# Side-chain substitutions in a minibinder against a Deinococcus DUF3052 protein

The target was a DUF3052 domain-containing protein from Deinococcus.

Target sequence: MHLKPELRIQVFGEPQPTPEEHITGNTTADPDAVVAHAHNQQELEALLPDLRGAIKKNTLIWLLYPKGNKAFHRDTIHTFMRTQGLQGTSMISVDKIWSAMRFKMLD

Starting binder sequence: MSIVAKRTINTIKRIFRLVGLKSKKKKKEIVNMFIDIAKKASDSFLESILEDFKTYKEFVKNNPKSFSPEIVADGIKEMLGFFKLRLKEELQ

All structures and binding effects described here were predicted by computation and are not experimental findings.

1. The binder substitutions Ile71Pro and Met79Asn weakened predicted affinity. In the binder's fourth helix, Ile71 had rested against target Lys96, and Met79 against target Met91 and Ile92. The mutant could not be placed reliably on the target. Proline may have distorted the helix, or polar asparagine may have suited the hydrophobic patch poorly. The starting design remained the parent sequence.

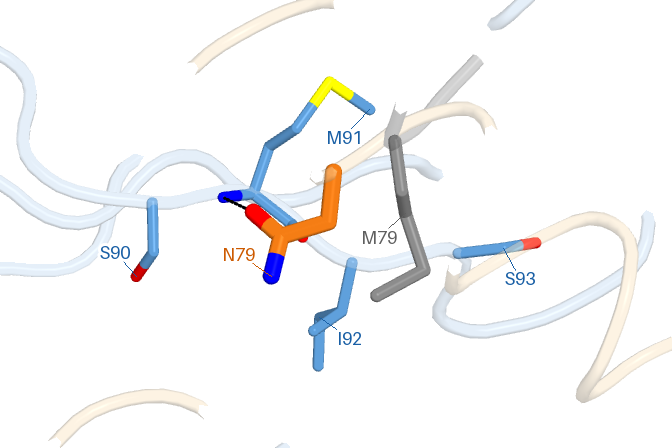
Met79Asn near target Met91 and Ile92, with the old side chain gray, the new one orange and target residues blue. Here and below, any dashes link polar atoms that lie close in one sampled model; the text follows the consensus of the predictions, so the two can differ.

2. With Ser48Lys and Tyr56Phe, the binder was predicted to hold the target about as firmly as before. Position 48, in the third helix, made no lasting contact in either form. Phe56, in the same helix, kept the tyrosine's contact with target Ser93 and added Ile92, suggesting that the hydroxyl was dispensable. Binder Arg86 lost its hydrogen bond to the backbone of target Thr89. Neither substitution was retained.

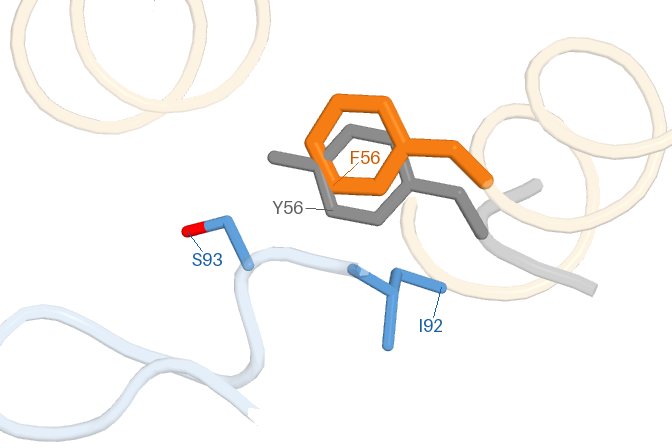
Tyr56Phe beside target Ile92 and Ser93.

3. For Gly75Asn and Glu78Tyr, the computed change in binding was a decrease. In the fourth helix, Gly75 had grazed target Ser93, while Glu78 had hydrogen-bonded to target Arg74 and Ser99 and lain against Met91. No dependable complex emerged, possibly because both replacements added bulk and one removed a negative charge near the arginine. The pair was discarded.

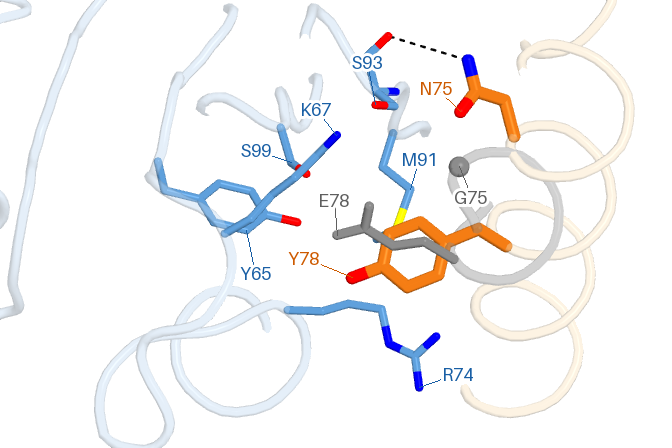
Glu78Tyr and Gly75Asn with target Arg74, Met91, Ser93 and Ser99.

4. Asp52Met, Tyr56Gly, Ile71Glu and Phe83Ile together weakened the modelled interface and were dropped. The original residues had touched target Ser90, Ser93, Lys96 and, faintly, Thr89, respectively. Glycine removed an aromatic ring and tends to destabilize helices, but with the mutant's position uncertain, no single cause could be assigned.

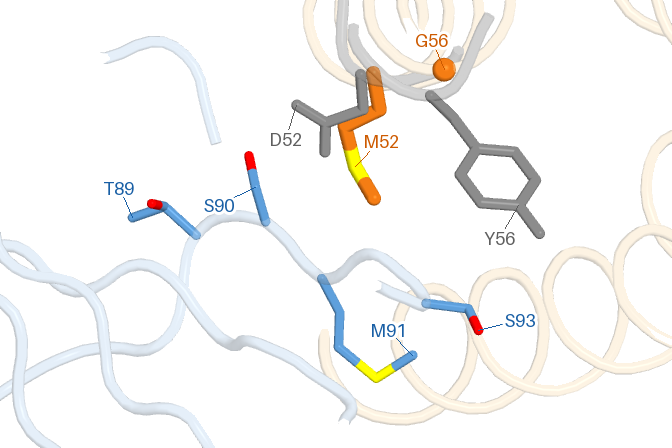
Asp52Met and Tyr56Gly near target Ser90 and Ser93.

5. The Asp52Glu and Ser66Thr mutant was about level with the parent sequence in predicted binding. The longer Glu52 formed a hydrogen bond to target Ser90, and Thr66, in the loop preceding the fourth helix, settled against target Glu20. Binder Arg86 again lost its bond to the target's Thr89 backbone, which may have offset these gains. The parent sequence was unchanged.

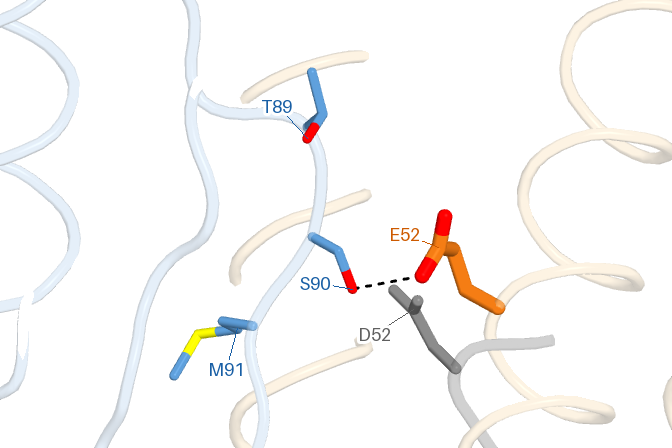
Asp52Glu beside target Thr89, Ser90 and Met91.

6. Phe67Tyr and Phe83Tyr improved the design's predicted binding. Loop residue Phe67 had simply leaned on target Val94, whereas Tyr67 hydrogen-bonded to the Val94 backbone and packed against Asp95. Position 83 remained marginal, brushing target Met91 instead of Thr89. Binder Asp52 also gained a hydrogen bond to target Ser90, and binder Thr55 met target Ile92. A ring able to bond to the exposed backbone of a target loop offered a plausible explanation, although the substitutions were not separated. This mutant became the parent sequence.

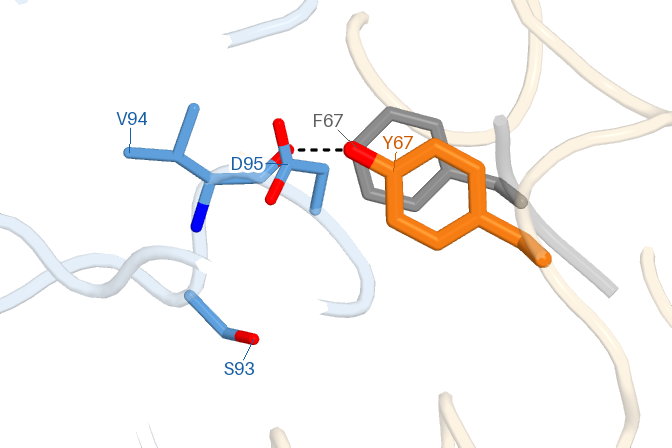
Phe67Tyr beside target Ser93, Val94 and Asp95.

7. Ile35Glu and Asp52Gln raised predicted affinity, and both were carried forward. Position 35, in the second helix, had no steady contact before or after. Asp52 had bonded to target Ser90 and touched Ile92, whereas Gln52 lay against Ser90 and hydrogen-bonded to the backbone of Met91. Unlike a carboxylate, an amide can donate as well as accept hydrogen bonds, which may have suited this target strand, though the bond came and went in later models. Binder Ser66 also came to rest on target Glu20.

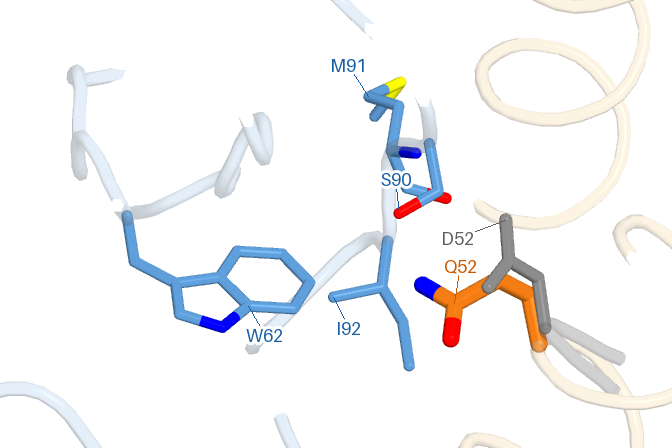
Asp52Gln with target Ser90, Met91 and Ile92.

8. With Tyr67Ile and Tyr83Leu, the binder was expected to hold the target less firmly. Ile67 only skimmed target Val94, having lost the backbone bond and the Asp95 contact, and Leu83 gave up the tyrosine's light contact with target residues 89 to 91. Binder Thr55 also parted from target His2 and Ile92, and binder Phe59 from target Glu21. Shorter side chains without hydroxyls apparently could not stand in for the tyrosines, which were kept.

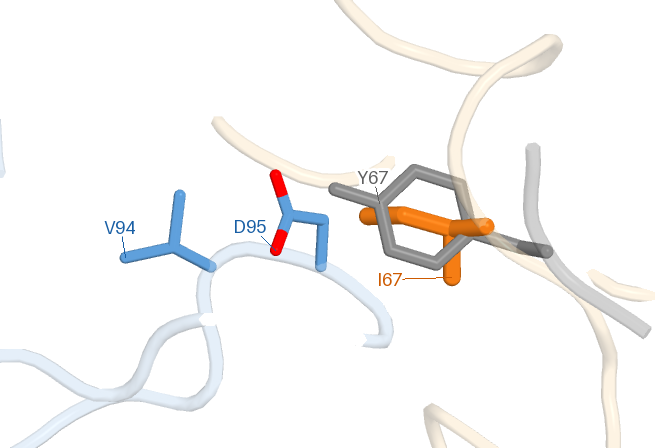
Tyr67Ile beside target Val94 and Asp95.

9. For Lys24Glu, Phe59Tyr, Glu78Asp and Gly81Ala, the computed change in binding was a large increase. Tyr59, in the third helix, preserved the phenylalanine's packing on target Glu21, Ile92 and Val94 while adding hydrogen bonds to Glu21 and the Met1 backbone. Asp78 stayed against target Met91 but exchanged the glutamate's salt bridge to target Lys67 and hydrogen bonds to Arg74 and Ser99 for a salt bridge with Arg74. Position 24 still made no steady contact, and Ala81, like the glycine, only grazed target Arg74, though it may have steadied the helix. Binder Tyr83 gained a bond to the target's Met91 backbone. The new polar pairings probably helped, but credit could not be divided. All four substitutions entered the parent sequence.

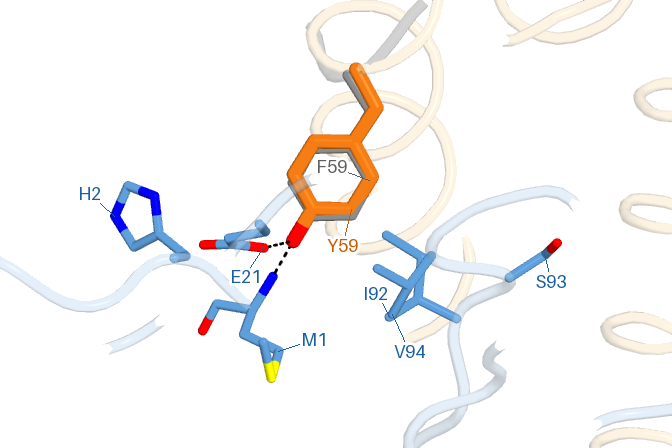
Phe59Tyr with target Met1, Glu21, Ile92 and Val94.

10. Tyr56Leu, Asp78Gln, Arg86Lys and Glu89Asp greatly weakened the modelled interface, leaving no trustworthy arrangement, and were rejected. Neutral glutamine could not reproduce the salt bridge to target Arg74, and leucine removed the ring from target Ile92 and Ser93. In the fourth helix, Arg86 had bonded to the backbone of target Gly88, and Glu89 to target His78, Arg82 and Gln87. Their replacements preserved charge but may have lacked the reach.

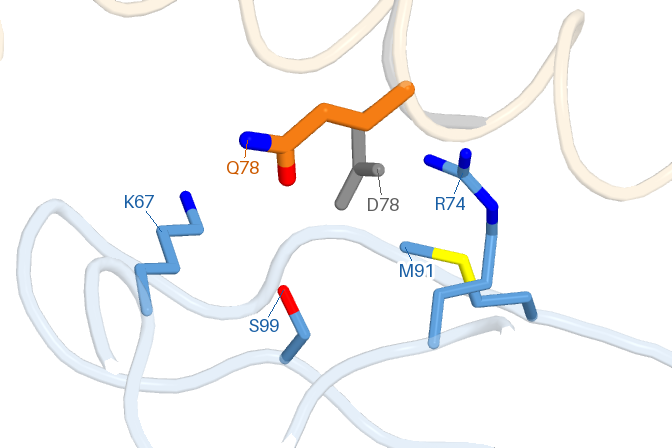
Asp78Gln near target Lys67, Arg74 and Met91, overlaid on the parent's pose.

11. The mutant carrying Gln52Ile, Asp78Thr, Leu85Arg and Glu89Gln was far inferior to the parent sequence in predicted binding and was set aside. Gln52 had touched target Ser90, and Leu85 target His78. The acids that paired with target Arg74 and Arg82 were both neutralized, and a positive charge was introduced nearby. A charge mismatch was plausible, although no reliable structure was available to support it.

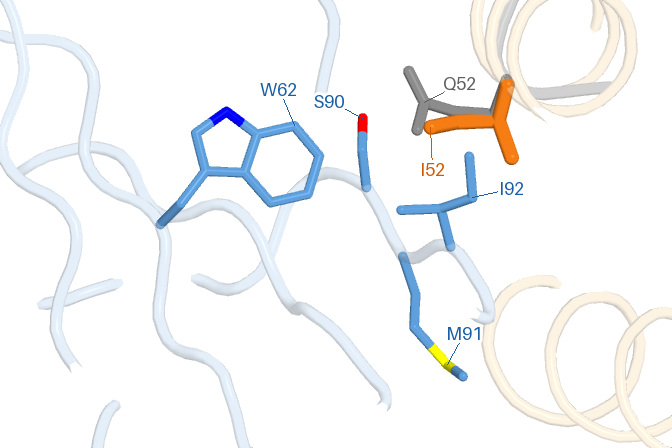
Gln52Ile near target Ser90, Met91 and Ile92, overlaid on the parent's pose.

12. Tyr56Thr and Glu89Tyr made predicted binding much worse and were not kept. Threonine offered little surface to cover target Ile92 and Ser93, and tyrosine could not form the salt bridge with target Arg82. Either loss might explain why the binder found no well-defined position.

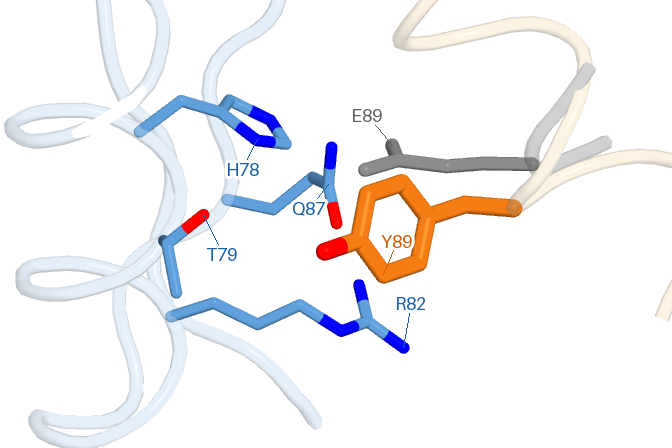
Glu89Tyr near target His78, Arg82 and Gln87.

13. Tyr67Phe, Tyr83Ala, Arg86Asp and Glu89Asp sharply lowered predicted affinity, and the complex was too uncertain to interpret. The first two removed the hydroxyls of residues that had bonded to the target backbone at Val94 and Met91. The others reversed the charge beside target Gly88 and Thr89 and shortened the acid facing Arg82. Several polar anchors were probably lost together, and the parent sequence stood.

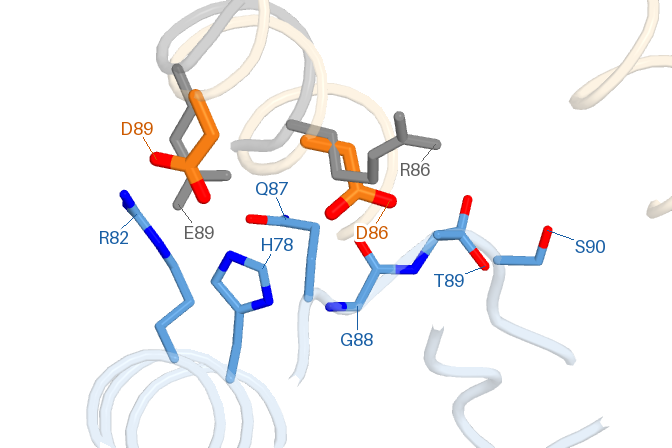
Arg86Asp and Glu89Asp near target His78, Arg82, Gly88 and Thr89, overlaid on the parent's pose.

14. With Asp36Ser and Tyr56Leu, the predicted hold on the target was far weaker, and no credible binding geometry remained. Asp36, in the second helix, had made no steady contact, so the loss of the ring over target Ile92 and Ser93 was the likelier cause. This agreed with the earlier tolerance of phenylalanine at binder position 56, though an effect of Ser36 on folding could not be excluded. Both were discarded.

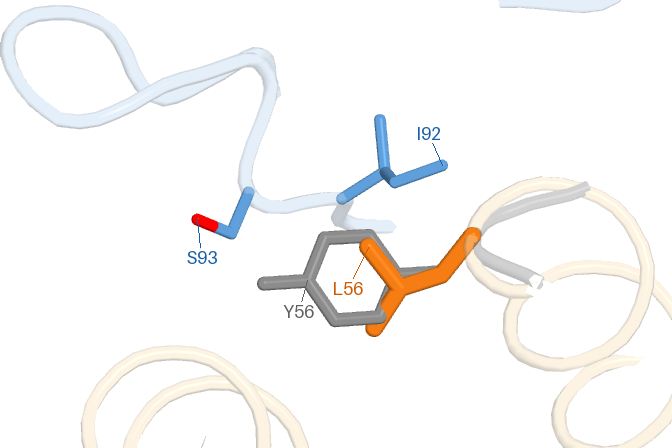
Tyr56Leu beside target Ile92 and Ser93, overlaid on the parent's pose.

15. For Tyr59Phe, Ser66His, Gly75Thr and Phe82Pro, the computed change in binding was a large decrease, and none was adopted. Phe82 had sat between a target helix and sheet, touching Arg74, His78, Gly88 to Met91 and Met101. Proline removed this ring and probably disrupted the fourth helix. The other substitutions put at risk the bonds to target Met1, Glu21 and Glu20 and added bulk near Ser93. The mutant could not be positioned with confidence, so these effects remained inseparable.

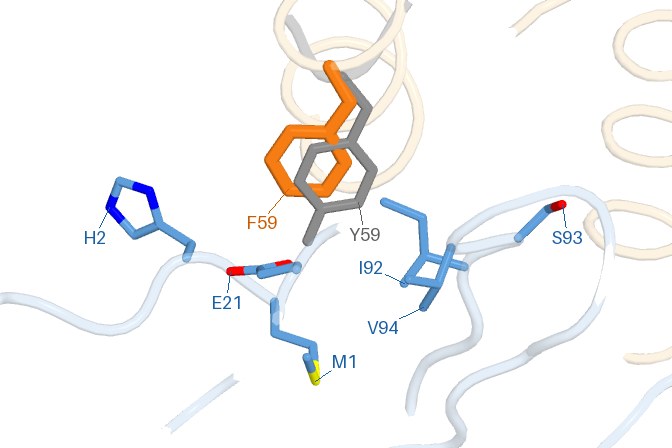
Tyr59Phe near target Met1, Glu21, Ile92 and Val94, overlaid on the parent's pose.

16. Ala81Leu and Leu85Ile greatly weakened the modelled interface. Leu81 pressed against target Arg74, while Ile85 only brushed target Arg74, Asp75 and His78, where Leu85 had packed on the histidine. Binder Thr55 and Tyr56 left target Ile92, and binder Tyr83 lost its backbone bond. New contacts to target His2 and the Met91 and Ser93 backbones evidently did not compensate. Added bulk or altered branching may have shifted the binder, and the pair was rejected.

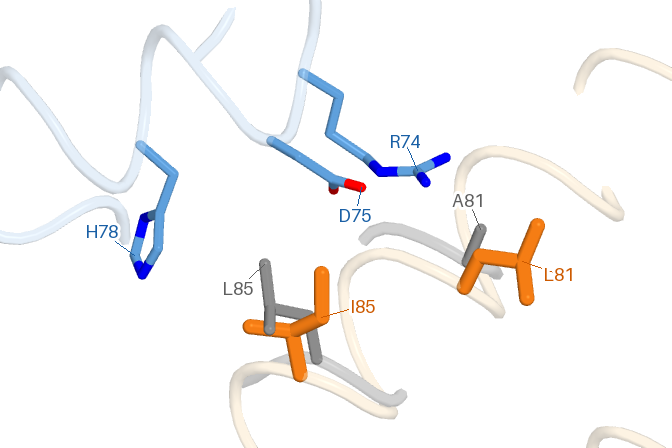
Leu85Ile and Ala81Leu beside target Arg74, Asp75 and His78.

17. The Met79Phe and Ala81Leu mutant fell far below the parent sequence in predicted binding and was not retained. Flexible Met79 had fitted against target Met91 and Ile92, where a rigid ring may have been too large, and Leu81 may have crowded target Arg74. The complex was too poorly defined to distinguish these possibilities.

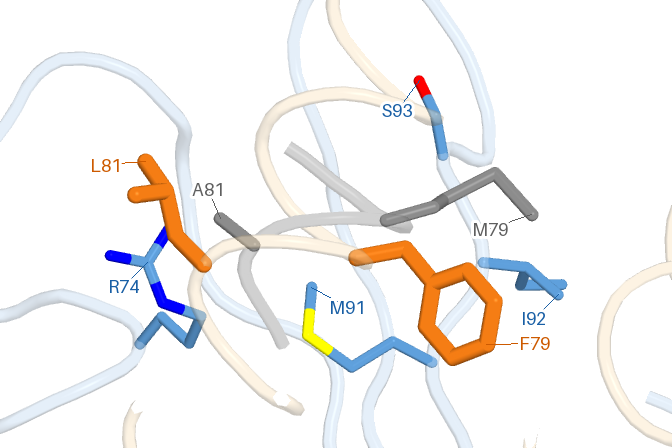
Met79Phe and Ala81Leu near target Arg74, Met91 and Ile92.

18. Ala81Met and Glu89Leu made the binder's predicted affinity much poorer, with no convincing placement on the target. Methionine again enlarged the residue beside target Arg74, and leucine could supply neither the hydrogen bonds to target His78 and Gln87 nor the salt bridge to Arg82. The parent sequence was kept.

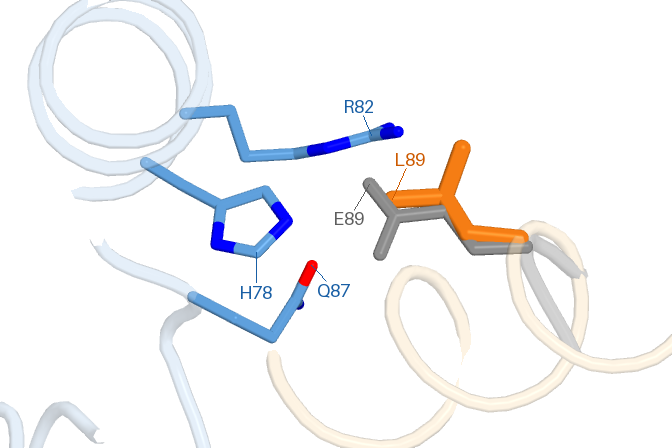
Glu89Leu near target His78, Arg82 and Gln87, overlaid on the parent's pose.

The best design overall was mutant 9, which combined Lys24Glu, Ile35Glu, Asp52Gln, Phe59Tyr, Phe67Tyr, Glu78Asp, Gly81Ala and Phe83Tyr. It had a confidently modelled interface and was predicted to bind far better than the starting design.

Final binder sequence: MSIVAKRTINTIKRIFRLVGLKSEKKKKEIVNMFEDIAKKASDSFLESILEQFKTYKEYVKNNPKSYSPEIVADGIKDMLAFYKLRLKEELQ

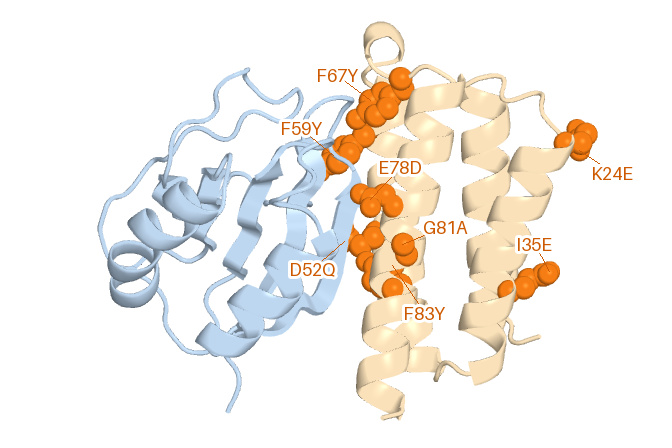
The whole final complex, with the target pale blue, the binder pale orange and side chains that differ from the start as orange spheres.

The predictions favored a binder that covered the target's Gly88 to Val94 stretch with nonpolar surface and secured it with polar contacts. Binder Phe82 and Met79 lay over target Met91, and an aromatic ring at binder position 56 covered target Ile92 and Ser93. Tyrosines at binder positions 59, 67 and 83 combined packing with hydrogen bonds to the target backbone, which Arg86 also engaged, while Gln52 rested on target Ser90. Acidic side chains were favored opposite the target's arginines, with Asp78 facing Arg74 and Glu89 facing Arg82, and binder Leu85 packed on target His78.

The predictions disfavored non-aromatic residues at binder position 56, loss of either acid, shortening of Glu89, bulky residues at position 81 and proline in the fourth helix. Because every mutant carried several substitutions, each of these preferences remained an inference from combined changes.